The target is Immunity protein 63 of a polymorphic toxin system, from Enterobacterales.

Target sequence: MEDISVIQNEVFRLGAKVNVPHNELIIITKPSAYGKPYLHISQDSYEYIYSERGYEFSRKSTKDLDELLYWIIYPAVHQMAVEYELMHRVDDYEDCRKIIFPKLIEYLEKINPLWAKKAEKELPPVSLFN

Starting minibinder: MVRVIRWSDDKKEVVIAELSEDGKSVIATLDGKRFLIELKENKKGRLRASRAYVIKDGKLIPIKDPDILFTVSRIQ

Folding the sequences together gives this model.
């Protein structure tokens, strides 16, 4: 497994491609009160854990650095897409995902086109029942 | 007062709810479920759902990705 400083430097390099705010890219290694995911590195795997108020939402494990980097970068880029929609919203009754999801994919494309394709497959379809 | 929209695969639920005293949260009842929604404000004064919880049996159960599940906007 790579050292955390190597991972942190790579996350900063990748986030810089779309000007992700620096504070969104900082890797934490212990649970935070605000529920930011944290990284646990073992001999055999990277574990990326999301917990909040003592409740563990998810624990994802991988040996693949590329997959770990995707898990770290995705939430930061998702937040940027949310902020983009909020800054450009014209109709408060419109489904925000119609702007958020395309923008998220656009940001990921600029960082890693394979991650953009991965995210396209993972995102839920926007509901037609609005 | 705020408008709270909850997005789901099969429906869009809308309620009007009152902001907390500090303006940083709202409790909304949608489809018989009670939600506590914590809010952050961007530089244009627009609100987003930063954290959200289902209120059940006196407990707060966290909701994933509240900022895409809820749209919250001020009404005069």
């Amino acid at each position: 497994m790579e050292d955390i400083s190597v991972i942190q430097n790579e996350v900063f390099r990748l986030g810089a491609k779309v000007n992700v705010p620096h504070n969104e890219l900082i890797i934490i290694t212990k649970p935070s009160a605000y529920g930011k995911p944290y990284l646990h590195i073992s001999q055999d795997s990277y574990e990326y854990i999301y917990s909040e108020r003592g409740y563990e939402f998810s624990r994802k494990s991988t040996k693949d650095l590329d997959e770990l980097l995707y898990w770290i970068i995705y939430p930061a880029v998702h937040q940027m897409a949310v902020e983009y929609e909020l800054m450009h919203r014209v109709d408060d009754y419109e489904d925000c995902r119609k702007i958020i999801f395309p923008k998220l994919i656009e940001y990921l494309e600029k960082i890693n086109p394979l991650w953009a394709k991965k995210a396209e497959k993972e995102l839920p379809p926007v509901s037609l029942f609005n | 007062m705020v408008r709270v929209i909850r997005w789901s695969d099969d429906k869009k639920e809308v309620v009007i709810a009152e902001l907390s005293e500090d303006g940083k949260s709202v409790i909304a009842t949608l489809d018989g479920k009670r939600f506590l929604i914590e809010l952050k404000e961007n530089k244009k004064g627009r609100l987003r759902a930063s954290r959200a919880y289902v209120i059940k049996d006196g407990k707060l159960i966290p909701i994933k990705d509240p900022d895409i599940l809820f749209t919250v906007s001020r009404i005069q």

All structures and binding effects described here are computed, and however plausible, none has been measured.

The first trial changes the binder's S to Q at position 8 and K to W at position 12. S8 grazes target R97 and S127, while K12 hydrogen-bonds to the backbone of target Y93. Predicted affinity decreases sharply, and no reliable binding pose emerges. W probably cannot reproduce that bond, though either replacement could be responsible.

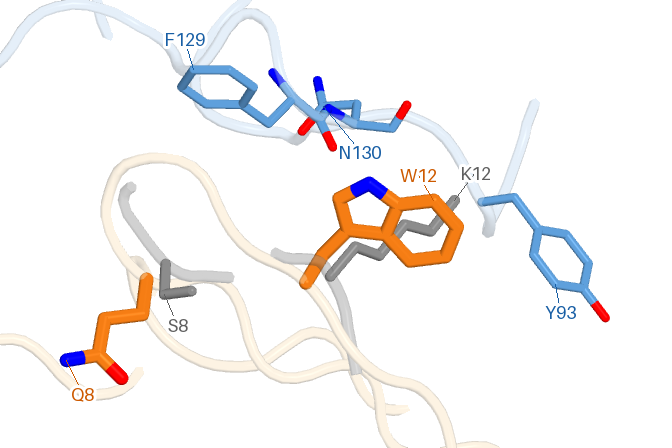
K to W at 12 and S to Q at 8, overlaid on the earlier pose near target Y93, F129 and N130, with old side chains gray, new ones orange and target residues blue. Only one of the repeated predictions is pictured each time, with dashes for its possible hydrogen bonds; a bond that most other predictions lack is treated as absent in the text.

Trial 2 makes R to G at position 3 and L to V at 60. Binder R3 lies against target Y93 and hydrogen-bonds to it, and L60 brushes target R53. The variant is predicted to bind far more weakly, with no dependable pose. Glycine removes the side chain and tends to destabilize strands, making it the likelier cause.

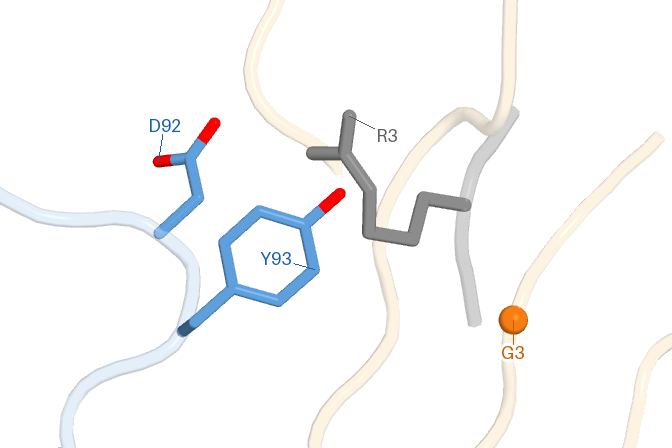
R to G at 3, with target D92 and Y93.

Trial 3 combines N to I at 42, R to H at 46 and D to H at 65. Binder N42 skims target E83, L86 and M87, and D65 skims target H78. Binder R46 rests on target L86 and R89, hydrogen-bonding to their backbones. Predicted affinity decreases. Binder I42 now meets target E83 and L86, but H46 keeps only the L86 contact, and binder K44 loses target M87. Histidine may be too short to reach those backbone oxygens.

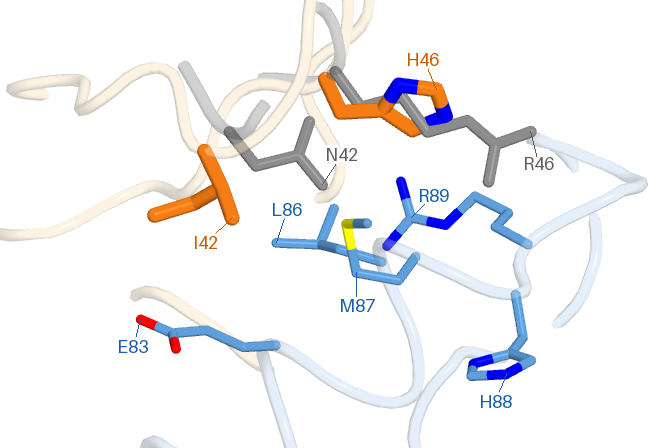
R to H at 46 and N to I at 42, with target E83, L86, M87 and R89.

Trial 4 brings K to V at 12, R to F at 48 and I to Y at 63. Binder K12 bonds to the target's Y93 backbone, R48 leans on target L86, and I63 has no lasting contact. A large decrease in predicted affinity follows, and the pose is uncertain. Removing two positive charges may suit this acidic target poorly.

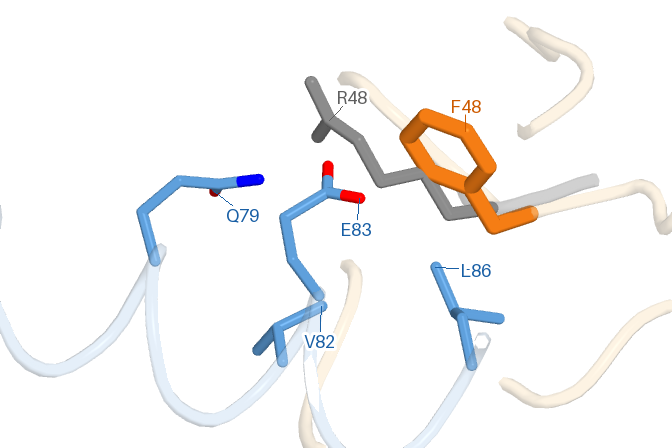
R to F at 48, with target Q79, V82, E83 and L86.

Trial 5 makes L to F at 47 and I to L at 63. Binder L47 only grazes target L86 and R89, and I63 makes no steady contact. Predicted affinity increases, and this becomes the best design so far. Neither new residue engages the target appreciably, although binder R48 gains contact with target V82. The contacts do not clearly explain the improvement.

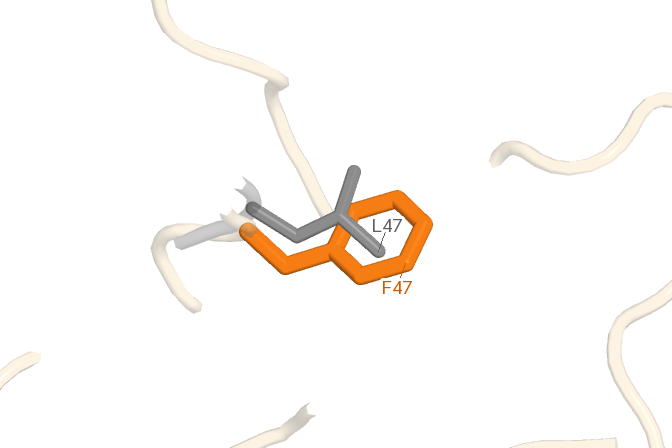
L to F at 47, with no target residue near enough to draw.

In trial 6, the replacements are K to L at 12 and K to Y at 44. These lysines hydrogen-bond to the target backbone at Y93 and M87 respectively, and K44 also lies against M87. The design is predicted to bind more weakly. Binder L12 hardly reaches target Y93, and Y44 has no steady partner. New polar contacts elsewhere apparently fail to repay the two backbone bonds.

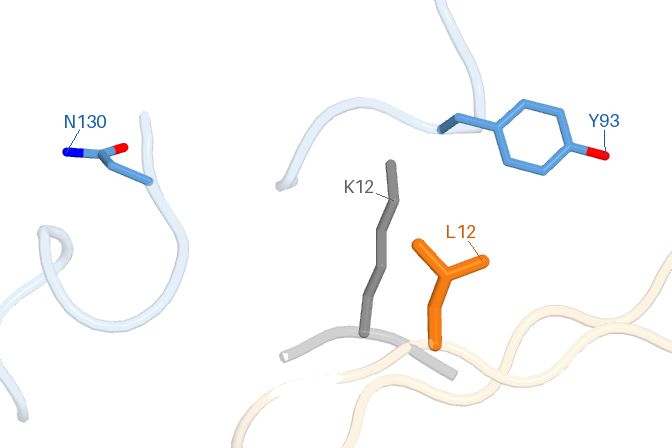
K to L at 12, with target Y93 and N130.

Trial 7 makes V to A at 15 and I to D at 68. Binder V15 has no regular contact, while I68, in a loop, sits against target R97, I100 and F101. Predicted affinity increases, so both replacements enter the best design so far. Binder D68 gives up target I100, keeps R97 and F101, and hydrogen-bonds to H78, which binder D65 now also touches. A carboxylate plausibly suits a site flanked by histidine and arginine, though A15 may contribute indirectly.

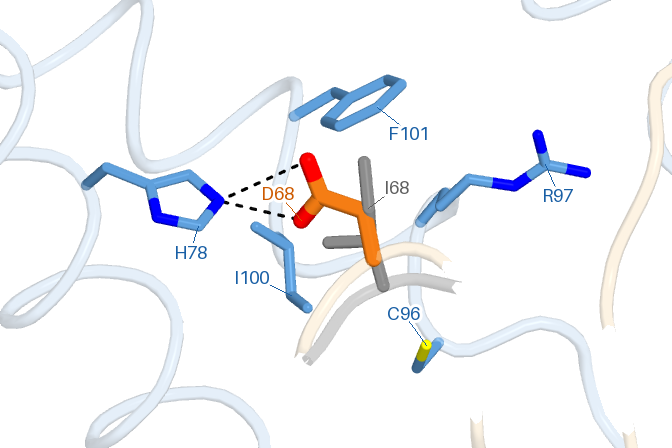
I to D at 68, with target H78, R97, I100 and F101.

Trial 8 pairs I to E at 16 with T to L at 71. Binder I16 makes no stable contact, and T71 lightly touches target R89, D92 and C96. Predicted affinity decreases steeply, leaving no trustworthy pose. Both replacements remove branched residues that favor strands, so the binder's sheet may suffer.

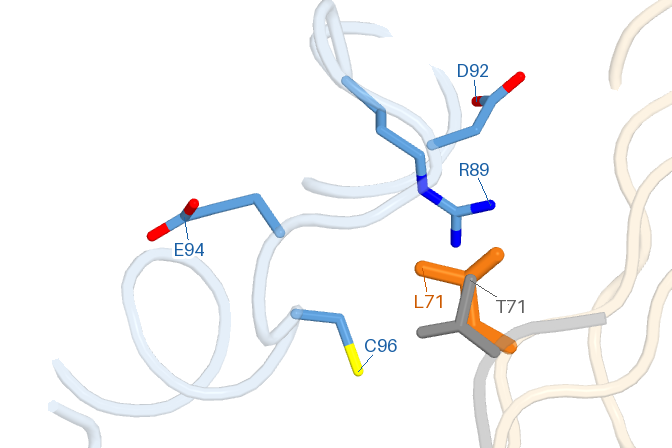
T to L at 71, with target R89, D92, E94 and C96.

Trial 9 makes W to F at 7, again with T to L at 71. Binder W7 lies along target Y93, E94 and D95, and T71 skims the same loop. The variant is predicted to bind much more weakly. Binder F7 trades target Y93 for C96, and L71 presses on target R89 and D92. Binder R46 gains a salt bridge to target D92 but sits near the like-charged R89, and binder K44 loses target M87. The larger leucine may disturb this region.

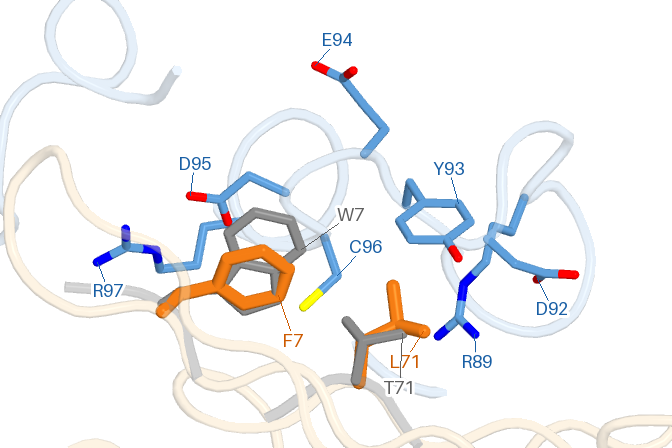
W to F at 7 and T to L at 71, with target R89 and D92 through R97.

Trial 10 joins W to F at 7, the position covering target Y93 through D95, with V to E at 14, which has no steady contact. Predicted affinity decreases. Binder F7 again exchanges target Y93 for C96, and E14 only brushes Y93. The smaller ring may cover the loop less well, and the milder loss than in trial 9 fits an added cost from L71.

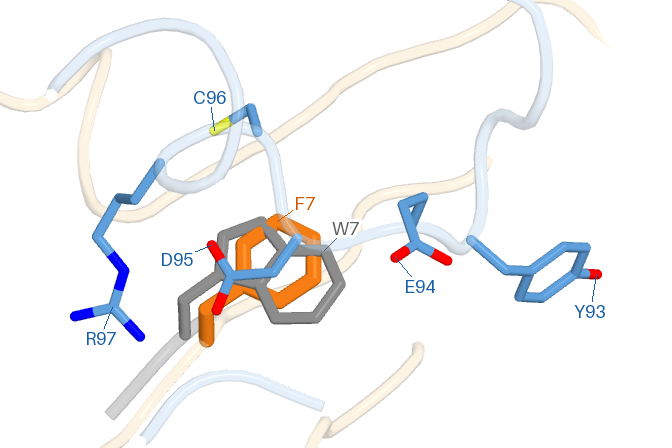
W to F at 7, with target Y93 through R97.

Trial 11 makes R to S at 48 and R to Q at 51. Binder R48 now touches target Q79 and L86 and forms a salt bridge with E83. Binder R51 pairs with target E52 and bonds to the backbone of A33. Predicted affinity decreases greatly, and no convincing pose is found. Losing both salt bridges is a likely reason.

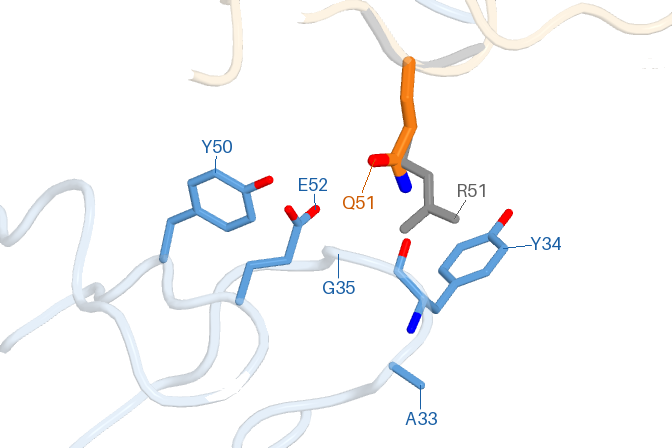
R to Q at 51, overlaid on the earlier pose near target A33, Y34 and E52.

Trial 12 introduces D to W at 9 and L to Y at 60. Binder D9 grazes target R97, P124 and L128, and L60 grazes target F57. This design is predicted to bind more weakly. Binder W9 settles against target L128, while Y60 stays marginal. The contacts offer no clear explanation.

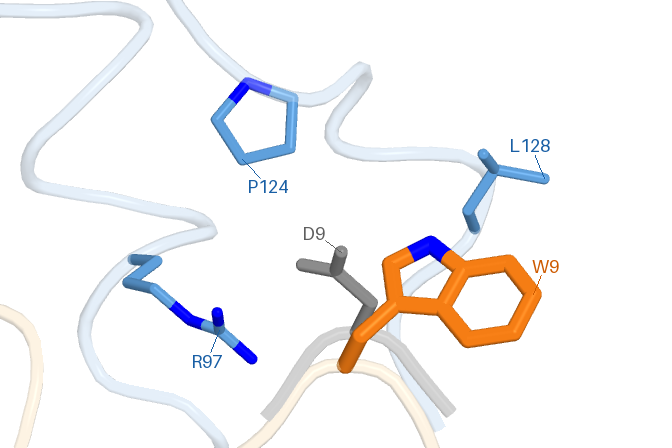
D to W at 9, with target R97, P124 and L128.

Trial 13 makes R to Q at 48 and D to E at 67. Binder R48 contacts target Q79, E83 and L86, and D67 rests on target V82. Predicted affinity is essentially unchanged, and the pair is not kept. Binder Q48 hydrogen-bonds to target Q79 and meets V82, while E67 extends to target H78. The E83 salt bridge therefore seems dispensable when other contacts compensate.

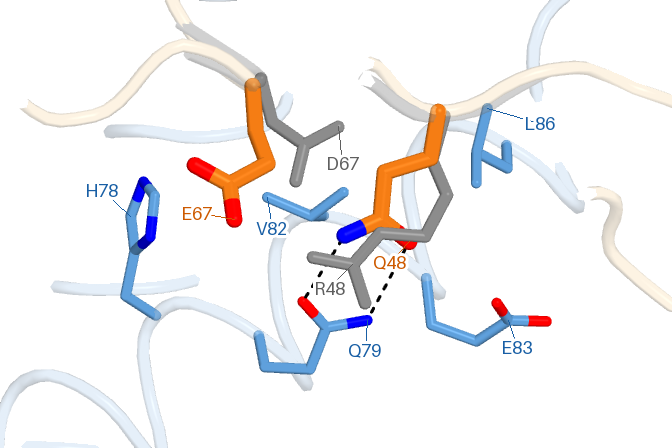
R to Q at 48 and D to E at 67, with target H78, Q79, V82 and E83.

Trial 14 makes R to D at 46 and R to H at 51. Binder R46 bonds to the target backbone at L86 and R89, and R51 engages target A33 and E52. Predicted affinity decreases heavily. Binder D46 and H51 merely brush target L86 and Y34 respectively, and binder K44 loses target M87. Arginine's reach and hydrogen-bond donors probably matter at one or both sites.

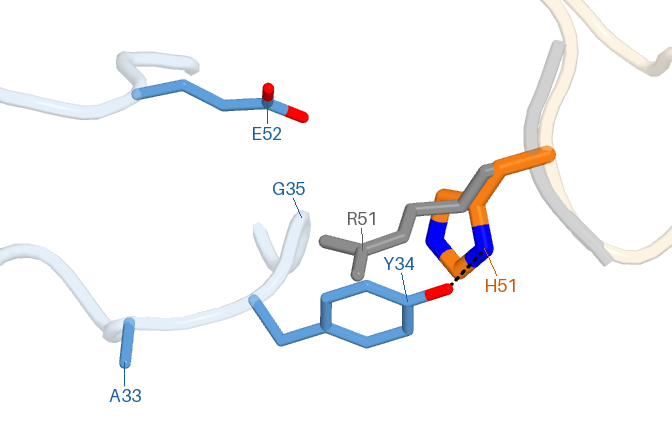
R to H at 51, with target A33, Y34 and E52.

Trial 15 combines S to T at 8, D to P at 9 and D to I at 68. Binder S8 makes a backbone hydrogen bond with target R97, D9 lightly touches that residue, and D68 bonds to target H78. The design is predicted to bind far more weakly. Binder I68 regains target I100 and makes a backbone bond with R97, but loses the H78 bond, while T8 and P9 only skim the target's tail. This fits a preference for D68, though proline could also distort its loop.

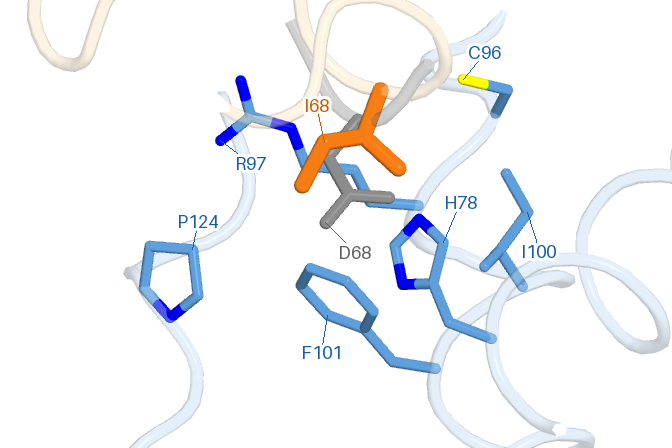
D to I at 68, with target H78, R97, I100 and F101.

Trial 16 makes D to W at 9 and R to P at 46. Binder D9 is peripheral, near target R97, whereas R46 holds the target backbone at L86 and R89. Predicted affinity decreases sharply, without a reliable pose. W9 still allowed a pose in trial 12, which casts suspicion on proline, a strand breaker with no hydrogen-bond donor.

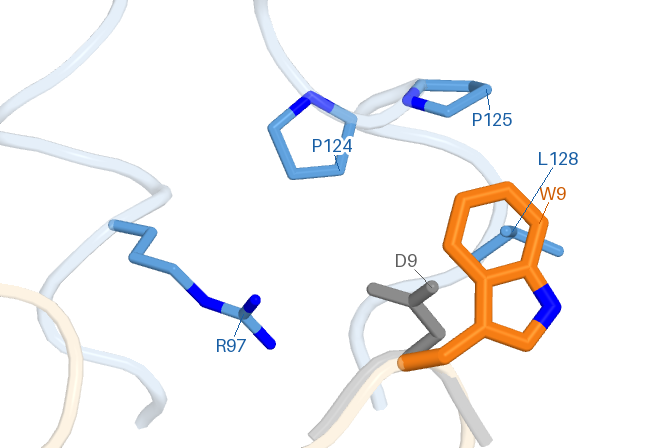
D to W at 9, overlaid on the earlier pose near target R97, P124 and L128.

Trial 17 brings K to R at 12, F to L at 47 and D to S at 67. Binder K12 bonds to the target's Y93 backbone, F47 grazes target L86, and D67 touches target V82. Predicted affinity increases, and this is now the best design so far. Binder R12 keeps the bond and also lies against Y93, L47 remains marginal, and S67 retains V82. Arginine's broad, flat end may help, although no replacement is tested alone.

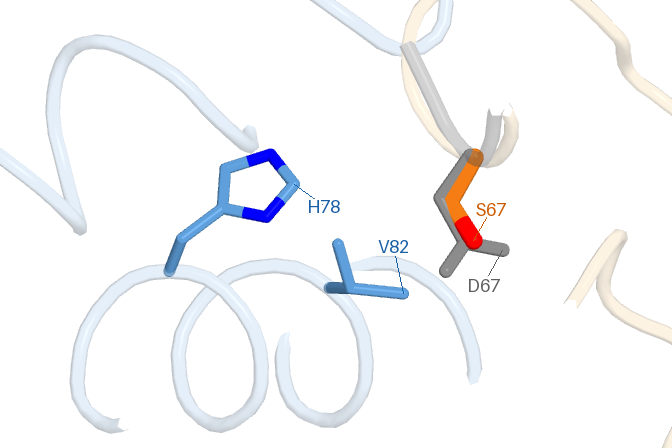
D to S at 67, with target H78 and V82.

Trial 18 makes V to S at 14, R to Y at 48 and D to I at 68. Binder V14 has no steady contact, R48 engages target E83 and L86, and D68 bonds to target H78. The variant is predicted to bind much more weakly, and its pose is unresolved. Losing two polar interactions could explain this, as could a weakened strand.

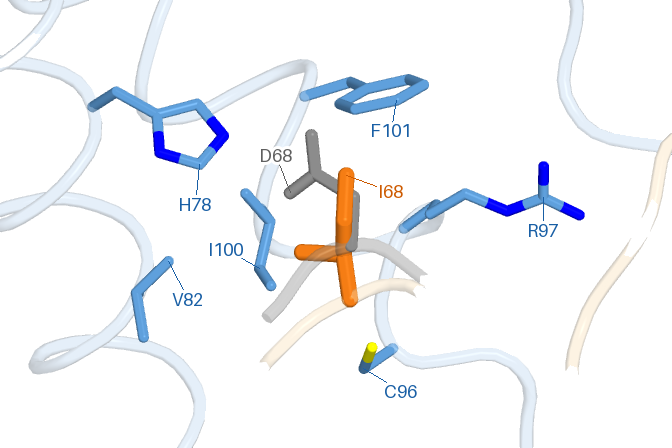
D to I at 68, with target H78, R97, I100 and F101.

The best design overall comes from trial 17 and is predicted to bind far more tightly than the start, with a confidently modelled interface. It carries R12, A15, L63, S67 and D68, while position 47 has returned to L.

Final minibinder: MVRVIRWSDDKREVAIAELSEDGKSVIATLDGKRFLIELKENKKGRLRASRAYVIKDGKLIPLKDPSDLFTVSRIQ

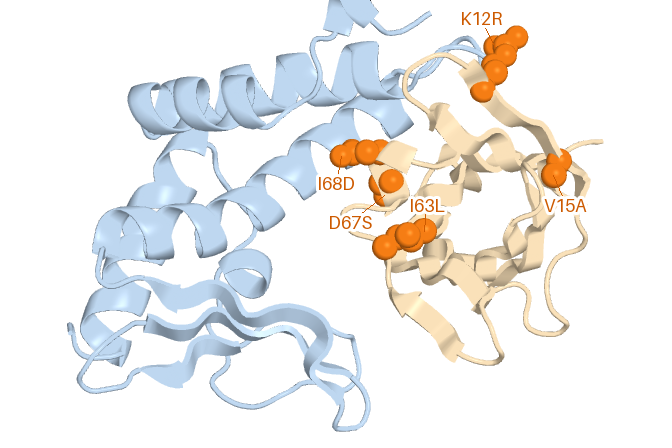
The final complex, with the target pale blue, the binder pale orange and side chains that differ from the start as orange spheres.

The predictions favor a binder that surrounds target Y93 with R3, I5, W7 and a long, basic residue at 12, arginine in the best design. They favor binder K44 and R46 donating hydrogen bonds to the target backbone at M87, L86 and R89, and binder R51 and Y53 engaging target E52. Binder position 48 appears to suit a long polar side chain, R or Q, and position 68 an aspartate facing target H78.

Designs fare worse in the predictions with hydrophobic residues at binder position 12, shorter ones at 46 or 51, aromatics at 48, F at 7, W at 9 or L at 71. Since every trial combines replacements, these preferences are inferences, but together they suggest preserving polar anchors before adding hydrophobic bulk.